An arginine on a helix of the target, an AraC family transcriptional regulator from Cytophagales, was the most distinctive residue of this binding site. The starting binder, a nanobody, surrounded it with acidic side chains.

Target sequence: MQSAPKNQPTRLYERYRQLIKAHLTDLVKGDAETMLDIEDFADQLCVHPTHLTNTVKAVTGTSACGVFQLEIGHVAKKLLTDRTRTVQEVAMQLDFEPSQFTKWFKRIYGITPKAFRQGQILKS

Starting nanobody: QVQLVESGGGLAKPGGSLRLSCVATGTTYEINDMGWYRQAPGKDRELVAEILFTRTTNYADSVKGRFTISRDDAKNAVYLQMSDLKSEDTAVYYCNIDIFRGKSSEGRFKEYWGQGTRVTVSS

In silico complex, binder last:
């Protein structure tokens, strides 16, 4: 007996997440220089961007752009634990201008990337 | 091409209420974060309230409990319900939105500002 089948919206969402993770891996490794747009992911999934975001909203409660940003946030936090990189270097690795990265990170997590890193030090 | 149309400002008495509205047109991209800023004469523009793509809301301390921000993504609209108005709330109120882009020579975010709507609270 197969595991419970995922419906089409769940399968599209999971493929989307996989593409995001693959892209962010390439970006961190330097194999990609610029961050992709939602239109690029939609093209790779062979769907219209509107369909992608409506599907992602139905599955997660968050838009396609919102999910993308949260995945970038997970990667950003991982990179910030690497003390051999400055906050500026992390921002540029993720194709952000440093001031925009700081503002964006603080909006999502409530603290600056520097404060986040400092909190990781105190937890050890 | 992105245009922000603000409405709902005007004159109010202390203790009164106003509801600001802002509608964004001219884009097919999803609006990311939305907010209201204000600027009193001779002062810097300050954040009043924002509602993020996560639906997290943030308020200036001076307006907590009196103002409520909300958004309607189907209309690309953001609202500010202002209650218990005080004279220090007198300012020009500006709608602000951003659009998060994966590709942009102009940076990750593109911010847009309304032209402002005046709120005057006087006894």
């Amino acid at each position: 007996m197969q595991s419970a089948p995922k419906n089409q919206p769940t399968r599209l969402y999971e493929r989307y997440r996989q593409l995001i993770k693959a892209h962010l891996t390439d970006l961190v490794k330097g194999d990609a220089e610029t961050m992709l747009d939602i239109e690029d992911f939609a093209d790779q999934l062979c769907v219209h961007p509107t369909h992608l975001t409506n599907t992602v909203k139905a599955v997660t409660g968050t838009s396609a752009c919102g999910v993308f940003q949260l995945e970038i946030g997970h990667v950003a936090k991982k990179l910030l634990t690497d003390r051999t990189r400055t906050v500026q270097e992390v921002a540029m690795q993720l194709d952000f201008e440093p001031s925009q990265f700081t503002k964006w990170f603080k909006r999502i997590y409530g603290i600056t990337p520097k404060a986040f890193r400092q909190g990781q030090i105190l937890k050890s | 091409q992105v245009q922000l149309v603000e409405s709902g400002g005007g004159l109010a008495k202390p203790g009164g209420s106003l509801r600001l509205s802002c509608v964004a047109t001219g884009t097919t991209y999803e609006i990311n974060d939305m907010g209201w800023y204000r600027q009193a004469p001779g002062k810097d523009r300050e954040l009043v309230a924002e509602i993020l793509f996560t639906r997290t809301t943030n308020y200036a301390d001076s307006v907590k409990g009196r103002f409520t921000i909300s958004r309607d993504d189907a209309k690309n609209a953001v609202y500010l319900q202002m209650s218990d108005l005080k004279s220090e709330d007198t300012a020009v109120y500006y709608c602000n939105i951003d659009i998060f882009r994966g590709k942009s020579s102009e940076g990750r975010f593109k911010e847009y500002w309304g032209q402002g709507t005046r709120v005057t609270v006087s006894s």

Residues are numbered sequentially along each chain, not by an antibody scheme. All structures were computed, and every effect reported here reflects a predicted interface rather than a measurement.

The arginine, Arg107, formed salt bridges with the binder's Asp33, Glu50 and Asp98. Nearby, the binder's Phe53 and Phe100 lay against largely nonpolar surfaces on either side of the target's Gln69.

## Design 1: Glu30 to Ser

The binder's Glu30, in CDR1, was hydrogen-bonded to the target's Ser63. With Ser in its place, binding was expected to be weaker than that of the starting design. Ser30 bonded to the target's Thr53 instead, while the binder's Phe109 and Glu111 lost their contacts with the target's Gln100 and Lys103, respectively. The shorter side chain probably could not hold the binder in the same position.

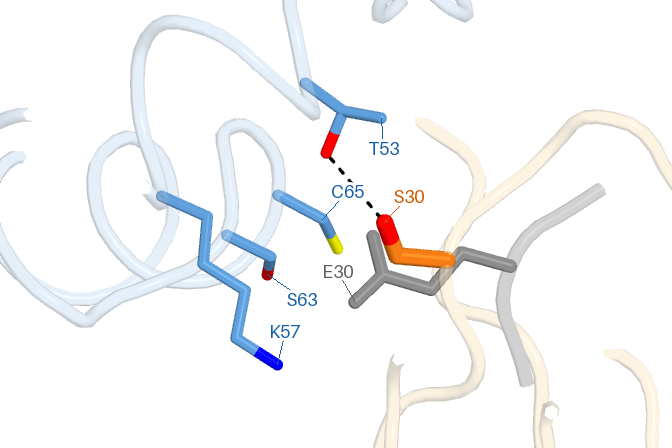
Glu30 to Ser near the target's Thr53 and Ser63, with the old side chain gray, the new one orange and target residues blue. Each close-up shows one of several predicted models, with close polar atoms joined by dashes; a bond that most other predictions lack is treated as absent in the text.

## Design 2: Asn32 to Leu

The binder's Asn32, also in CDR1, made a hydrogen bond to the target's Gln69. When it became Leu, predicted recognition of the target deteriorated sharply. The binder could no longer be placed with confidence. Leucine is close to asparagine in size but has no polar group, which suggested that the hydrogen bond mattered.

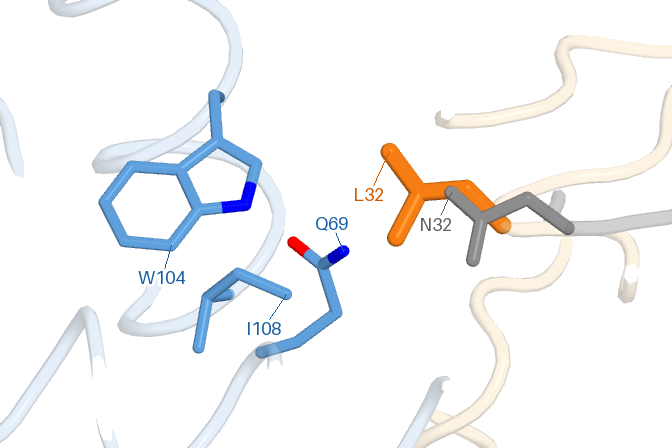
Asn32 to Leu, with the target's Gln69, Trp104 and Ile108.

## Design 3: Phe53 to Ser

In CDR2, the binder's Phe53 rested against the target's Gly66, Gln69, Leu70 and Ile108. Once Ser was introduced, the modelled interaction weakened. Ser53 formed a hydrogen bond to Gln69 and the binder's Asp73 reached the target's Lys57, but the ring's packing was gone, as was the contact of the binder's Phe109 with the target's Gln100. A small polar group was evidently a poor exchange for a broad nonpolar face.

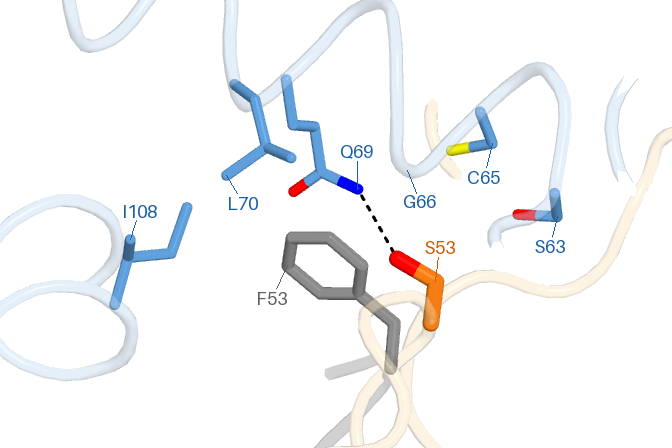
Phe53 to Ser, with the target's Gly66, Gln69, Leu70 and Ile108.

## Design 4: Asn32 to Val

Val was next tried in place of the binder's Asn32, the hydrogen-bonding partner of the target's Gln69. The change was predicted to be highly unfavorable. As with Leu, no reliable arrangement of the complex emerged. Two nonpolar side chains of different size had fared alike, pointing to the loss of polarity as the likely cause.

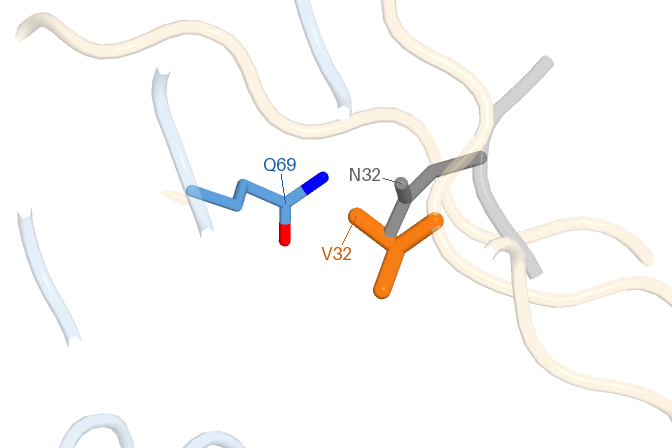
Asn32 to Val beside the target's Gln69.

## Design 5: Leu52 to Ile

The binder's Leu52, in CDR2, lay against the target's Arg107. For the Ile variant, predicted affinity rose, and this became the best design so far. Ile52 touched the same arginine, so the contacts alone did not explain the gain. Isoleucine branches closer to the backbone and may have fitted better or steadied the local strand.

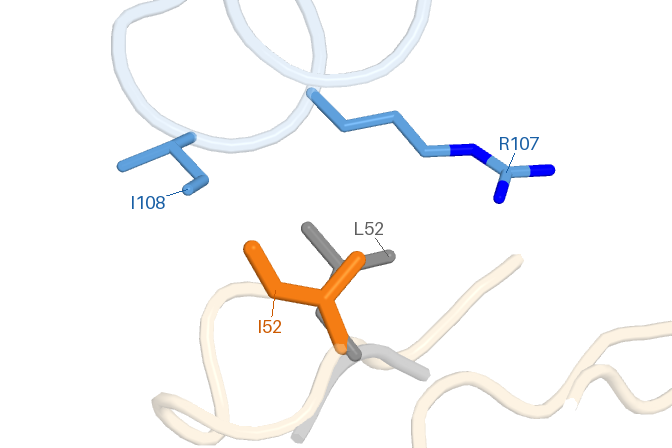
Leu52 to Ile, with the target's Arg107 and Ile108.

## Design 6: Glu30 to Ser, alongside Ile52

The binder's Glu30, still bonded to the target's Ser63, was changed to Ser with Ile52 now present. Relative to the best design so far, this made the predicted interaction much weaker. Ser30 found no lasting partner, and CDR3 shifted. The binder's Phe100 left the target's Phe96 and Trp104 for Phe68, and the binder's Gly102 lost its backbone bond to the target's Asp37. New contacts from the binder's Ser104 and Phe109 apparently did not compensate. Both tests suggested that Glu30 helped to position the wider interface.

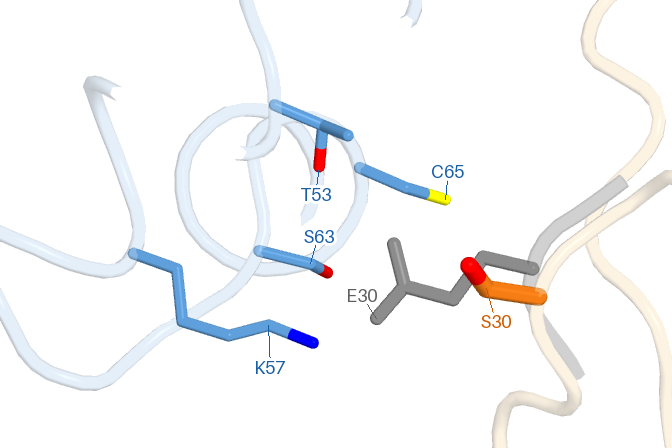
Glu30 to Ser in the Ile52 design, with the target's Thr53, Lys57, Ser63 and Cys65.

## Design 7: Gly107 to Leu

The binder's Gly107, in CDR3, only grazed the target's Gln100. For the Leu variant, binding was expected to be weaker than that of the best design so far. The added side chain made no persistent contact with the target. Glycine permits backbone angles that other residues resist, and the loop may have needed that freedom.

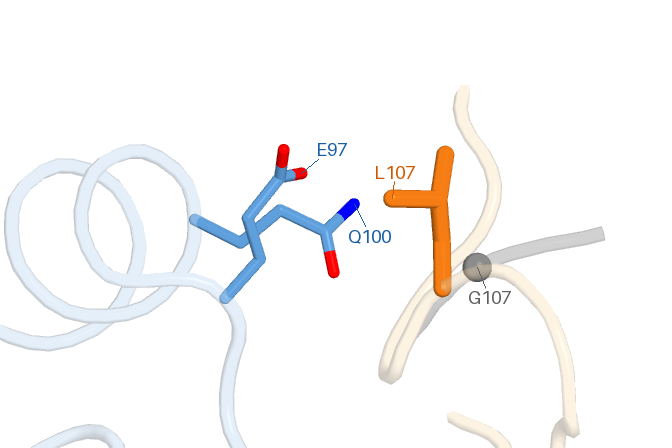
Gly107 to Leu near the target's Glu97 and Gln100.

## Design 8: Asn32 to Ser

Ser was the next replacement for the binder's Asn32, whose amide bonded to the target's Gln69. Predicted recognition deteriorated. Ser32 kept a hydrogen bond to Gln69, and the binder's Tyr29 and Glu30 gained contacts with the target's Glu39 and Thr53, respectively. The loss was milder than those seen earlier with Leu and Val, so polarity seemed to meet part of the need, with asparagine's reach and geometry perhaps supplying the rest.

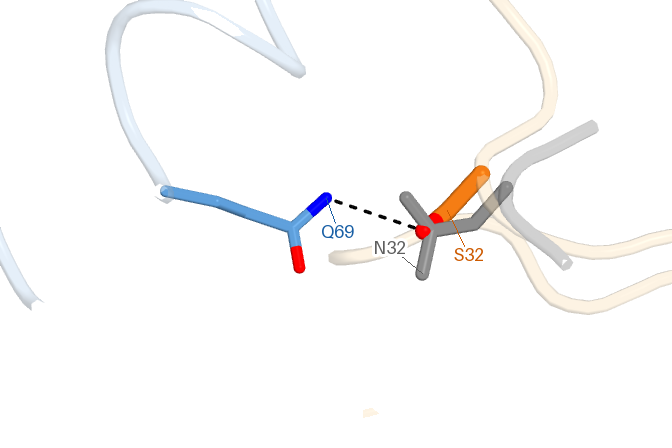
Asn32 to Ser beside the target's Gln69.

## Design 9: Glu111 to Asp

The binder's Glu111, in CDR3, formed a salt bridge with the target's Lys103. Once it was shortened to Asp, the computed interaction weakened. Asp111 had no regular contact with the target, although the binder's Phe109 gained one with the target's Phe96. The charge was the same, but with one methylene fewer it probably fell short of the lysine.

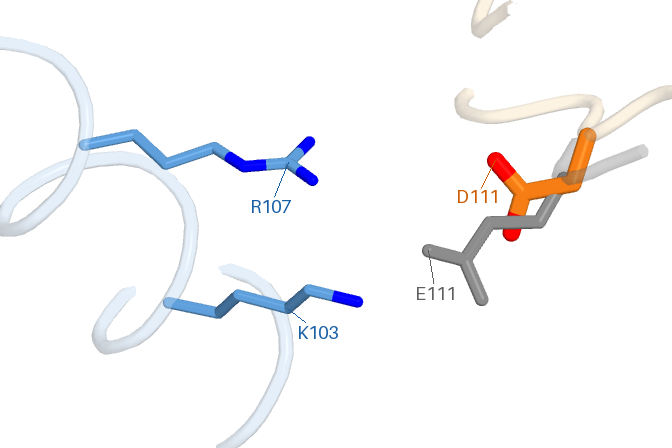
Glu111 to Asp, with the target's Lys103 and Arg107.

## Design 10: Gly102 to Val

The backbone of the binder's Gly102, in CDR3, was hydrogen-bonded to the target's Asp37. Changing it to Val was predicted to be unfavorable. Val102 leaned against the target's Leu36 and Asp37, but the backbone bond disappeared. The new nonpolar contact was presumably too little to repay that loss.

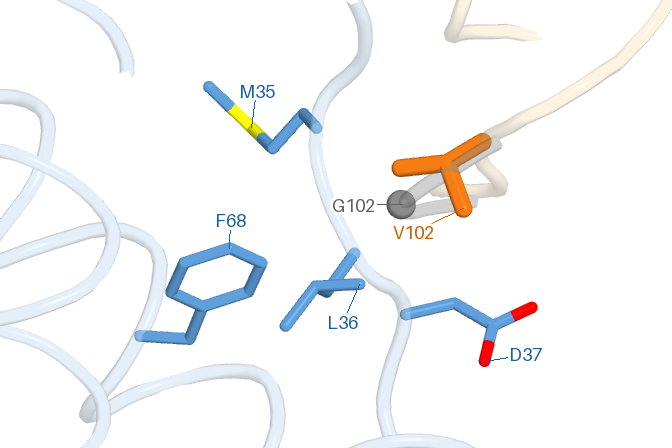
Gly102 to Val, with the target's Leu36 and Asp37.

## Design 11: Phe100 to Lys

The binder's Phe100, in CDR3, sat among the target's Cys65, Gln69, Ile72, Phe96 and Trp104. For the Lys variant, predicted affinity fell. Lys100 retained only the contact with Cys65. The binder's Gly102 also lost its bond to the target's Asp37, while the binder's Phe109 gained a contact with Gln69. A slender charged chain was probably ill suited to a pocket lined largely with aromatic and aliphatic groups.

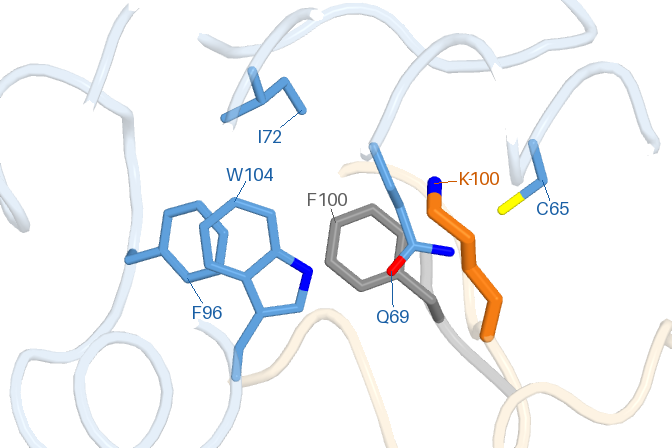
Phe100 to Lys among the target's Cys65, Gln69, Ile72, Phe96 and Trp104.

## Design 12: Ile52 to Thr

The binder's Ile52, which lay against the target's Arg107, was changed to Thr. This made the predicted interaction much weaker than that of the best design so far. Thr52 no longer held the arginine, and the binder's Phe100 and Gly102 parted from the target's Trp104 and Asp37, respectively. Threonine branches like isoleucine but is smaller and polar, so branching alone seemed insufficient without nonpolar bulk.

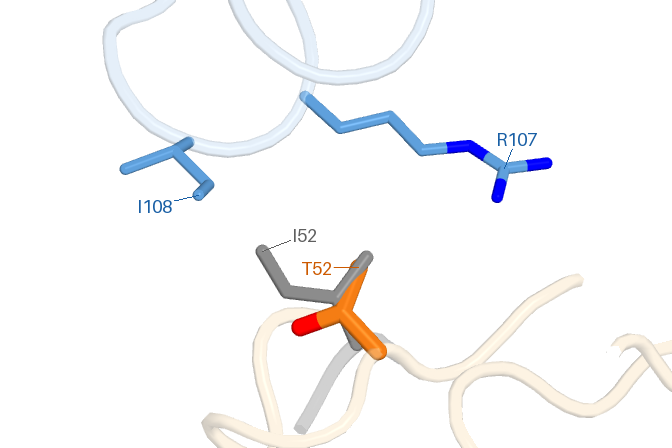
Ile52 to Thr, with the target's Arg107 and Ile108.

## Design 13: Asp98 to Asn

The binder's Asp98, in CDR3, was salt-bridged to the target's Arg107. For the Asn variant, binding was expected to be stronger, and it replaced the best design so far. Asn98 made only a glancing contact with the arginine, so the gain did not come from any new bond to the target. With the binder's Asp33 and Glu50 already serving Arg107, removing a charge while keeping the shape may have eased repulsion or the cost of shedding water.

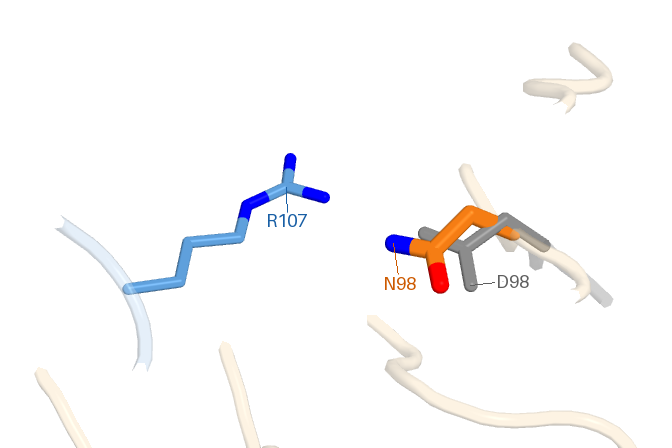
Asp98 to Asn beside the target's Arg107.

## Design 14: Tyr29 to Phe

The binder's Tyr29, in CDR1, just brushed the target's Glu39. When it became Phe, predicted recognition continued essentially unaltered, and the change was not kept. Phe29 had no consistent contact with the target. The tyrosine hydroxyl appeared to contribute little.

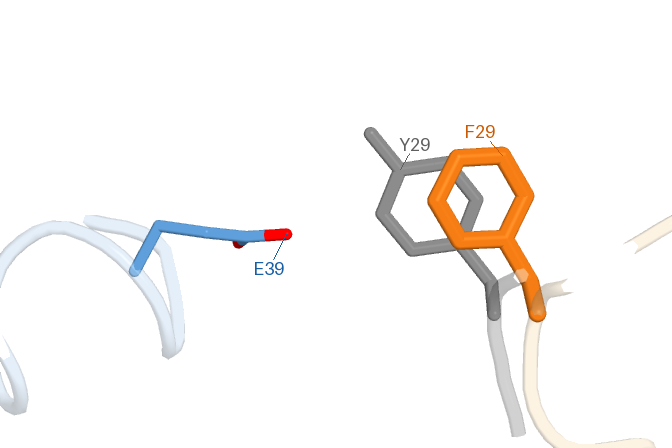
Tyr29 to Phe near the target's Glu39.

## Design 15: Ser105 to Thr

The binder's Ser105, in CDR3, had no stable partner on the target. Once Thr was introduced, the modelled interaction remained about the same, and Ser was retained. Thr105 also stayed clear of the target, so its extra methyl group probably had nothing to engage.

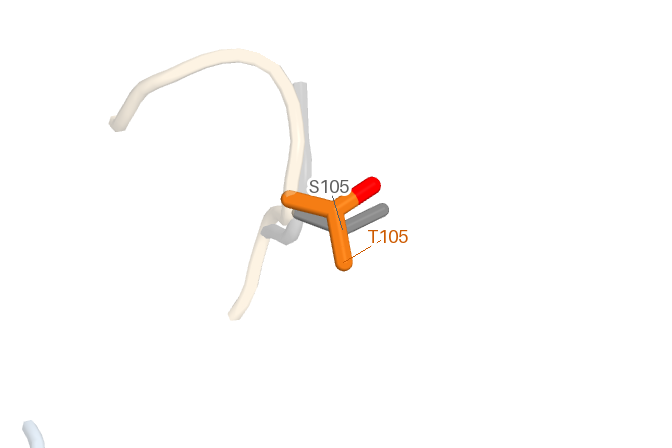
Ser105 to Thr, with no target residue close enough to be drawn.

## Design 16: Gly102 to Lys

The binder's Gly102, with its backbone bond to the target's Asp37, was changed to Lys. This had no appreciable predicted effect and was not carried forward. Lys102 lay along the target's Leu36 and Asp37 and took over the salt bridge to Asp40 from the binder's Lys103, which turned toward the target's Asp95 and Phe96. The backbone bond was lost, along with a contact between the binder's Phe109 and the target's Arg107. Unlike valine, lysine could pair with this acidic region, which may have balanced the losses.

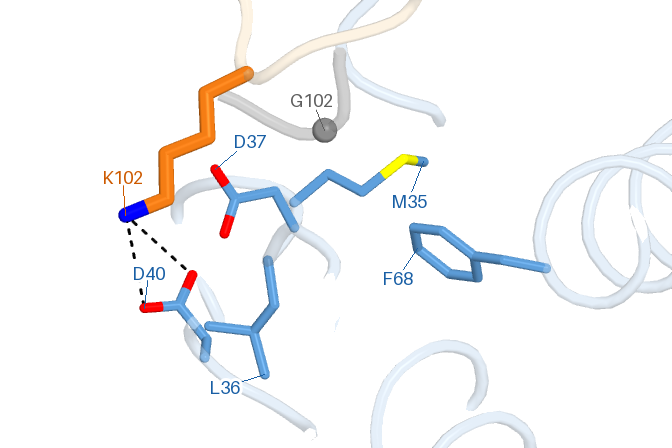
Gly102 to Lys, with the target's Leu36, Asp37 and Asp40.

## Design 17: Tyr29 to Gly

The binder's Tyr29, in marginal contact with the target's Glu39, was changed to Gly. Predicted affinity rose, making this the best design so far. Gly29 itself did not engage the target, but the binder's Glu30 now met the target's Cys65, and the backbone of the binder's Phe109 bonded to the target's Gln100. Salt bridges were lost from the binder's Arg101 to the target's Asp37, and from its Glu111 to the target's Lys103 and Arg107. Since Phe had made little difference, removing the ring or freeing the backbone may have let the binder settle more favorably.

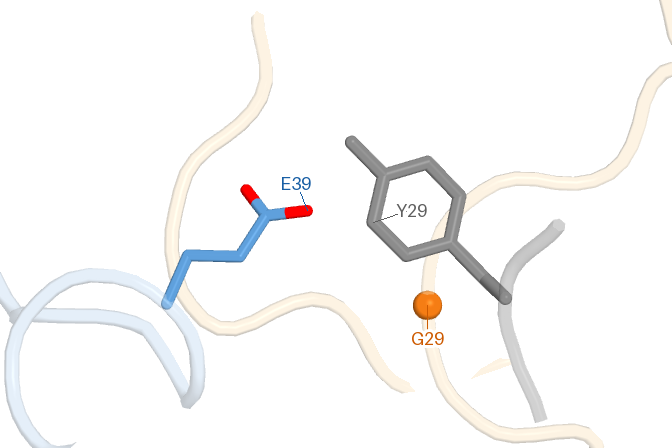
Tyr29 to Gly near the target's Glu39.

## Design 18: Asn98 to Gln

The binder's Asn98, at the fringe of the target's Arg107, was lengthened to Gln. Relative to the best design so far, the predicted interaction became much weaker. Gln98 did form a hydrogen bond to the arginine, so the contacts did not account for the decline. The longer side chain may have crowded a space that suited Asn.

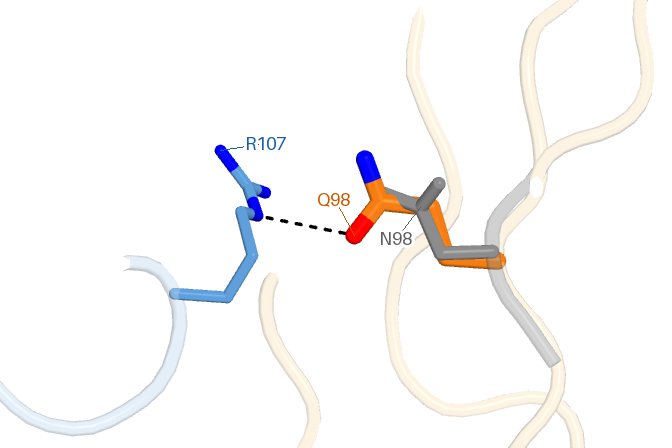
Asn98 to Gln beside the target's Arg107.

## The resulting interface

The best design overall was Design 17, which combined Leu52 to Ile, Asp98 to Asn and Tyr29 to Gly. Its interface was modelled with confidence, and it was predicted to bind far better than the starting nanobody.

Final nanobody: QVQLVESGGGLAKPGGSLRLSCVATGTTGEINDMGWYRQAPGKDRELVAEIIFTRTTNYADSVKGRFTISRDDAKNAVYLQMSDLKSEDTAVYYCNINIFRGKSSEGRFKEYWGQGTRVTVSS

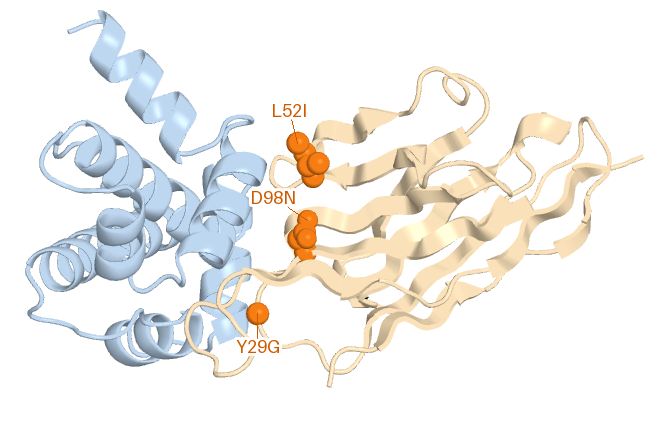
The final complex, with the target pale blue, the binder pale orange and the side chains that differ from the start shown as orange spheres.

The predictions favored aromatic rings at binder positions 53 and 100, one covering the target's Gly66, Leu70 and Ile108, the other filling the pocket formed by Ile72, Phe96 and Trp104. They also favored Asn at binder position 32 for the target's Gln69, and Glu at position 30 for its Ser63.

Around the target's Arg107, the preferred arrangement kept the binder's Asp33 and Glu50, with a short neutral amide at position 98 and Ile at 52, although Ile52 showed no steady target contact in the final model. The binder's Lys103 and Arg108 paired with the target's Asp40 and Asp95, respectively, and its Phe109 lay against the target's Lys103, Trp104 and Arg107. These positions, like 33 and 50, were never varied, so their roles rested on the modelled contacts alone.

Glycine was favored at binder position 29 and preferred to Leu at 107, while 102 accepted Gly or Lys. The predictions weighed against nonpolar residues at 32, small polar ones at 52 and 53, Lys at 100, Val at 102, shorter side chains at 30 and 111, and a longer amide at 98.